Side-chain replacements in a minibinder against a BrnT family toxin

The target was a BrnT family toxin from Alphaproteobacteria.

Target sequence: MKIGFDEAKSERNRRERGFGFELAYQFDFETAVIVPDDRCNYGEERSRAFGRIVGLPFCVVFTMRSGVLRVISMRRVHIKEAKAHGI

Starting binder sequence: DEEEEEELEGYSIEEQIMIRALKKIARFMKAGDYERMERYAEKYKKFNGALFDKYYERVMKKVLAQ

All structures and binding effects were predicted computationally rather than measured.

Benchmarked against the starting design, the E14K/F47L variant ranked far lower for predicted binding. In binder helix 2, Glu14 had formed a salt bridge with target Arg14 and touched Phe19, whereas lysine made no stable contact. In helix 3, Phe47 had covered target Leu23 and Gln26, but leucine only grazed Gln26. Binder Arg20, Lys43 and Tyr44 also lost contacts, suggesting a wider loosening.

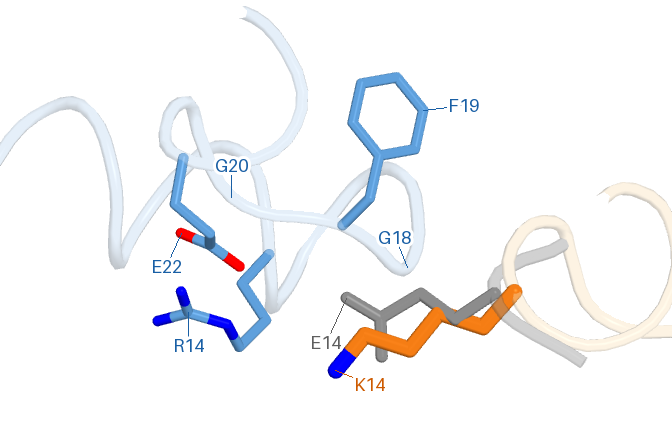
E14K near target Arg14, Phe19 and Glu22, with the old side chain gray, the new one orange and target residues blue. Throughout, dashed lines are the polar contacts of just the one model drawn; a bond that most other predictions lack is treated as absent in the text.

Introducing I13T and K43R gave tighter predicted binding, and this variant became the parent. In helix 2, Thr13 kept isoleucine's contacts with target Phe19, Phe58 and Arg76 and added a hydrogen bond to Arg76, as did binder Gln16. Lys43 had simply rested against target Gln26, while arginine also hydrogen-bonded to it and to the Tyr25 backbone. Either replacement may have supplied the gain.

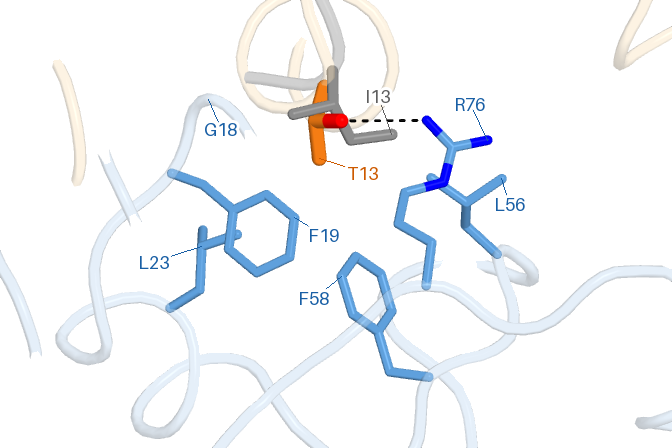
I13T beside target Phe19, Phe58 and Arg76.

The E5D/Q16L variant seemed, in the prediction, to bind about as strongly as the parent, which was retained. In helix 1, the shorter Asp5 lost glutamate's salt bridge to target Arg76 and its contact with Ile79. Leu16 could not reproduce glutamine's hydrogen bond to Arg76. Neither polar interaction appeared essential.

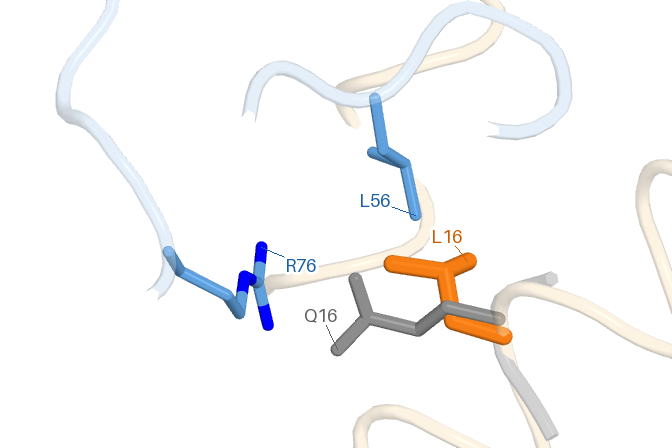
Q16L near target Leu56 and Arg76.

For predicted binding, E2I with R43T was neutral and was not kept. Ile2 lost glutamate's contact with target Ile79, and the short Thr43 only brushed Gln26, giving up arginine's hydrogen bonds. This suggested that those bonds contributed little.

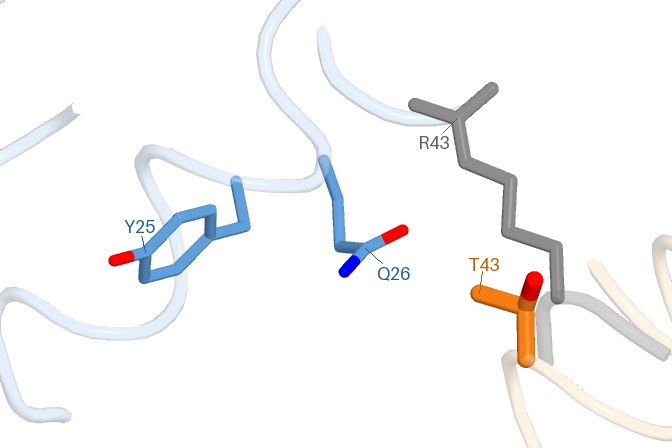
R43T beside target Tyr25 and Gln26.

Under I17M, predicted affinity moved downward. Ile17, in helix 2, had sat against a hydrophobic patch formed by target Leu23, Ile53, Val54 and Phe58. Methionine touched all but Phe58, and its flexible, unbranched chain may have fitted the patch less snugly.

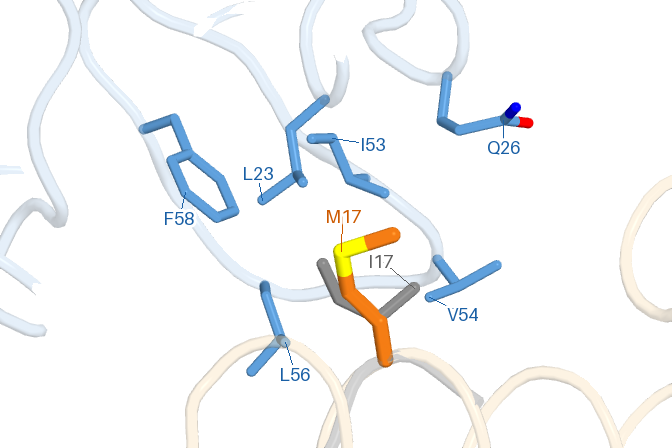
I17M among target Leu23, Ile53, Val54 and Phe58.

Compared with the parent, the E14F/I17V variant ranked lower for predicted binding. Phe14 traded the salt bridge to target Arg14 for contacts with Phe19, Glu22 and Leu23, while the smaller Val17 no longer reached Phe58. The aromatic ring thus brought no net benefit in this pairing, although the separate effects were unresolved.

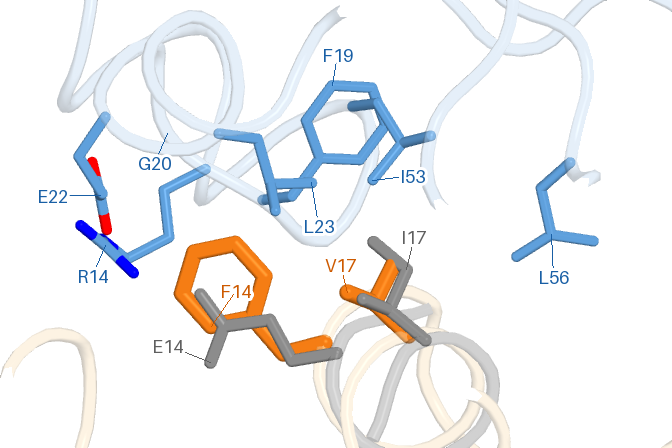
I17V and E14F near target Phe19, Glu22, Leu23 and Ile53.

Introducing I17V, K24P and G49P gave looser predicted binding. Val17 again fell short of target Phe58, and Pro24 lost lysine's contact with Val54. Position 49 made no stable target contact before or after. Both prolines fell within binder helices, which they may have distorted, since proline lacks the amide hydrogen needed for helical hydrogen bonding.

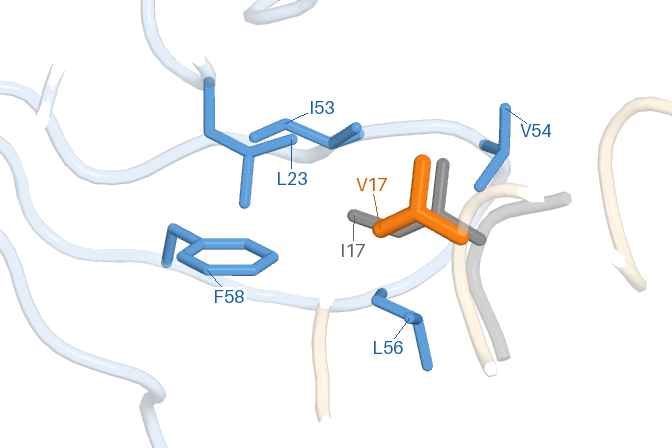
I17V facing target Leu23, Ile53, Val54 and Phe58.

The I17L variant appeared to bind far less strongly than the parent in the prediction. Leucine kept all of isoleucine's target partners and added Leu56, although binder Lys24 lost touch with target Val54. The contacts did not explain so large a drop. Possibly the patch suited a side chain branched at the beta carbon, closer to the backbone than in leucine.

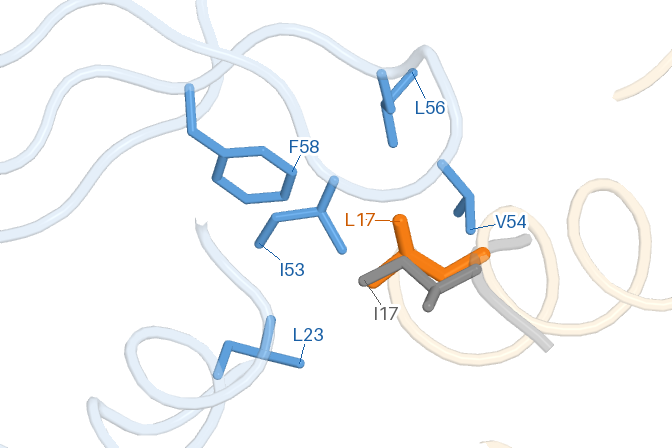
I17L among target Leu23, Ile53, Val54, Leu56 and Phe58.

For predicted binding, the combination of T13I, R27F and Y44W was neutral and was set aside. Ile13 lost threonine's hydrogen bond to target Arg76 and its contact with Phe58. In helix 3, Trp44 lay against target Gln26 and Val54 as tyrosine had, while position 27 stayed out of contact. The Thr13 hydrogen bond was apparently dispensable in this combination.

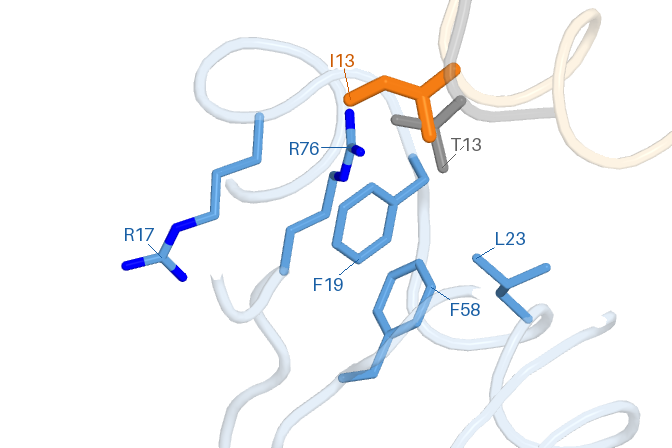
T13I beside target Phe19, Phe58 and Arg76.

Under E14D, R43P and F47T, predicted affinity fell sharply. The variant could not be placed reliably on the target, so its contacts were unknown. It shortened the acid that had paired with target Arg14, put proline into helix 3 and removed the ring covering target Leu23 and Gln26, any of which could have contributed.

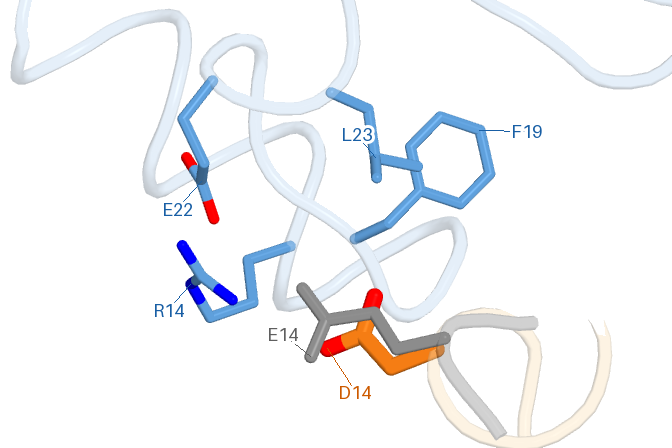
E14D near target Arg14, Phe19, Glu22 and Leu23, with the variant superimposed on the earlier design's pose.

Benchmarked against the parent, the E14L variant ranked higher for predicted binding and was carried forward. Glu14 had paired with target Arg14 but also lay close to the like-charged Glu22. Leucine gave up the salt bridge and nestled against target Phe19 and Leu23. Nonpolar packing and relief of repulsion probably outweighed the lost charge pair.

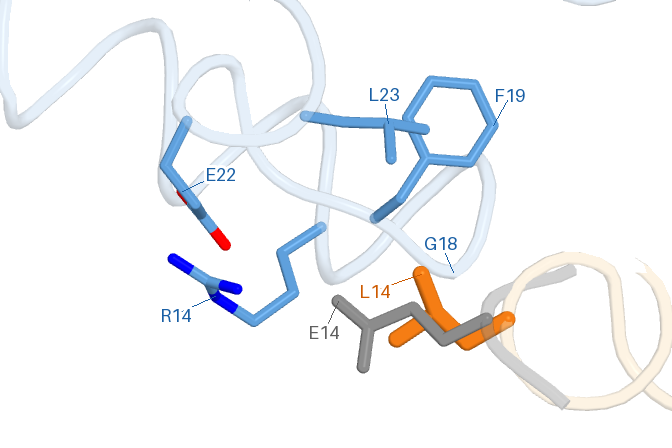
E14L near target Arg14, Phe19, Glu22 and Leu23.

Introducing T13S and R20Y gave much looser predicted binding, and no dependable binding geometry emerged. Serine lacked the methyl group of Thr13, which had sat by target Phe19 and Phe58. Tyrosine displaced Arg20 in helix 2, which had hydrogen-bonded to the target Val54 backbone and lain along Val54 and Leu56. Either loss might have unsettled the interface.

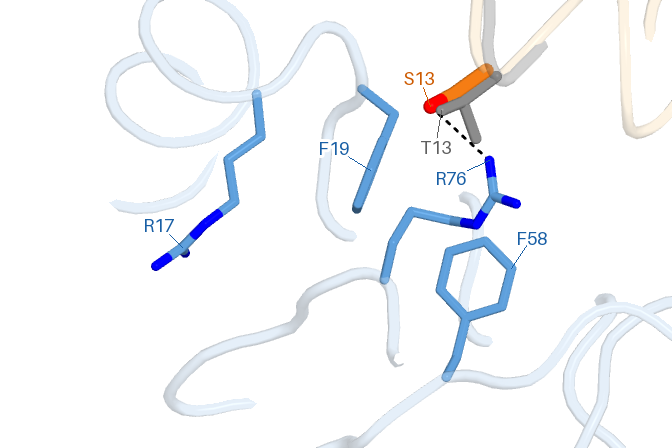
T13S near target Phe19, Phe58 and Arg76.

The E5D/L14I/F47L variant seemed, by computation, to bind about as strongly as the parent and was not adopted. Asp5 lost contact with target Ile79, and Ile14 only skimmed Gly18 and Leu23, leaving Phe19. Leu47 kept target Leu23 and exchanged Gln26 for Glu22. Its tolerance here hinted that lysine had been the larger problem in E14K/F47L, although the backgrounds differed.

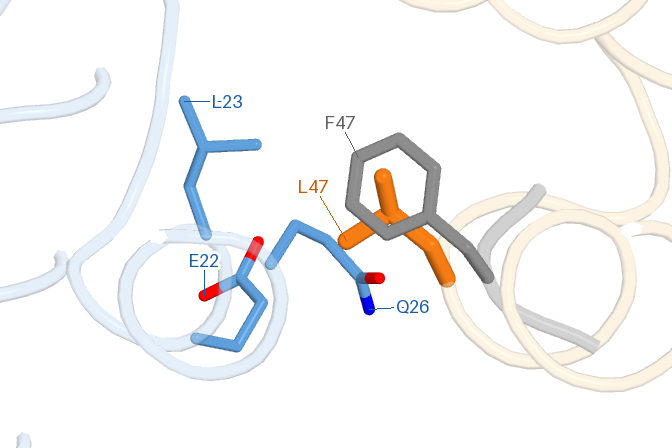
F47L beside target Glu22, Leu23 and Gln26.

For predicted binding, E5A with Q16R was strongly detrimental. Ala5 lost contact with target Ile79, and Arg16 put a positive charge beside target Arg76, where glutamine had made a hydrogen bond. Binder Thr13 also lost its bond to Arg76. Because variants lacking the Glu5 and Gln16 contacts had been tolerated, repulsion was the likelier cause.

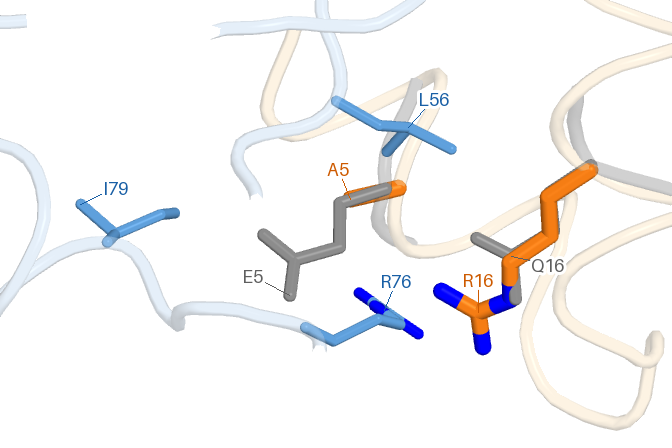
Q16R and E5A near target Leu56, Arg76 and Ile79.

Under E5D, E9A and I17V, predicted affinity moved upward, and this variant became the parent. Asp5 left target Ile79, and position 9 in helix 1 made no stable contact either way. Val17 kept target Leu23, Ile53 and Val54 but not Phe58, while binder Phe47 gained target Glu22. These contacts did not account for the gain, but valine, previously seen only in poorer variants, was evidently acceptable here.

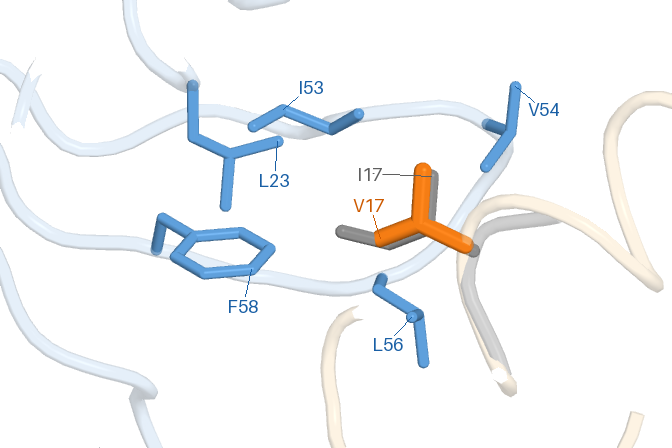
I17V against target Leu23, Ile53, Val54 and Phe58.

Against this parent, the G10D/K23I variant ranked about equally for predicted binding and was not kept. Neither binder position 10, in a loop, nor position 23, in helix 2, made stable target contact before or after, consistent with the lack of effect.

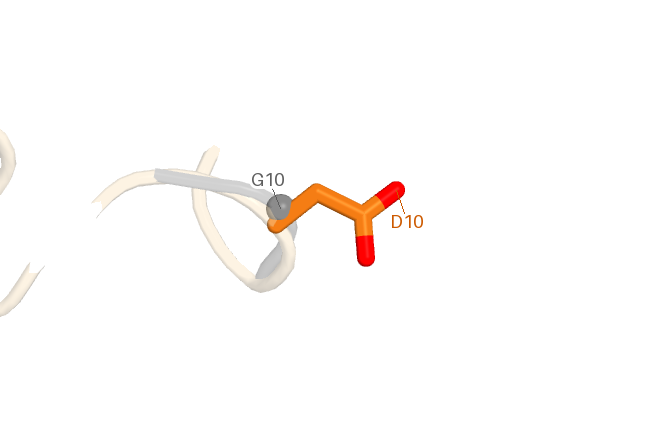
G10D, with no target residue near enough to be drawn.

The best design carried E5D, E9A, I13T, E14L, I17V and K43R. It ranked far above the starting design for predicted binding, with a confidently modelled interface.

Final binder sequence: DEEEDEELAGYSTLEQVMIRALKKIARFMKAGDYERMERYAERYKKFNGALFDKYYERVMKKVLAQ

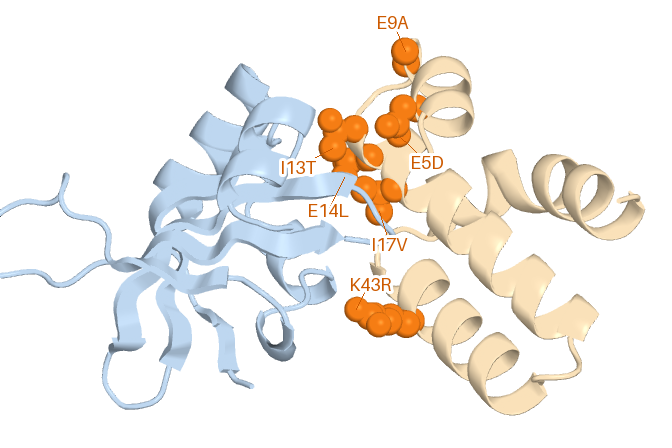
The final complex, with the target pale blue, the binder pale orange and side chains differing from the start as orange spheres.

Overall, the predictions favored a binder whose helix 2 covered the target's hydrophobic surface with closely fitting side chains. At binder position 14, they favored leucine against target Phe19 and Leu23, even at the cost of a salt bridge. At position 17, they favored beta-branched isoleucine or valine against target Leu23, Ile53 and Val54. Thr13 and Gln16 offered uncharged hydrogen-bonding partners to target Arg76, though nonpolar substitutes were tolerated, and Arg20 held the target Val54 backbone. Helix 3 completed the interface around target Gln26, with an aromatic residue at 44, phenylalanine or leucine at 47, and a more permissive position 43.

The predictions argued against leucine or methionine at position 17. Less certainly, because these were tried only in combinations, they disfavored positive charge at 14 or 16 near the target's arginines, prolines within helices, and the pairing of Ser13 with Tyr20.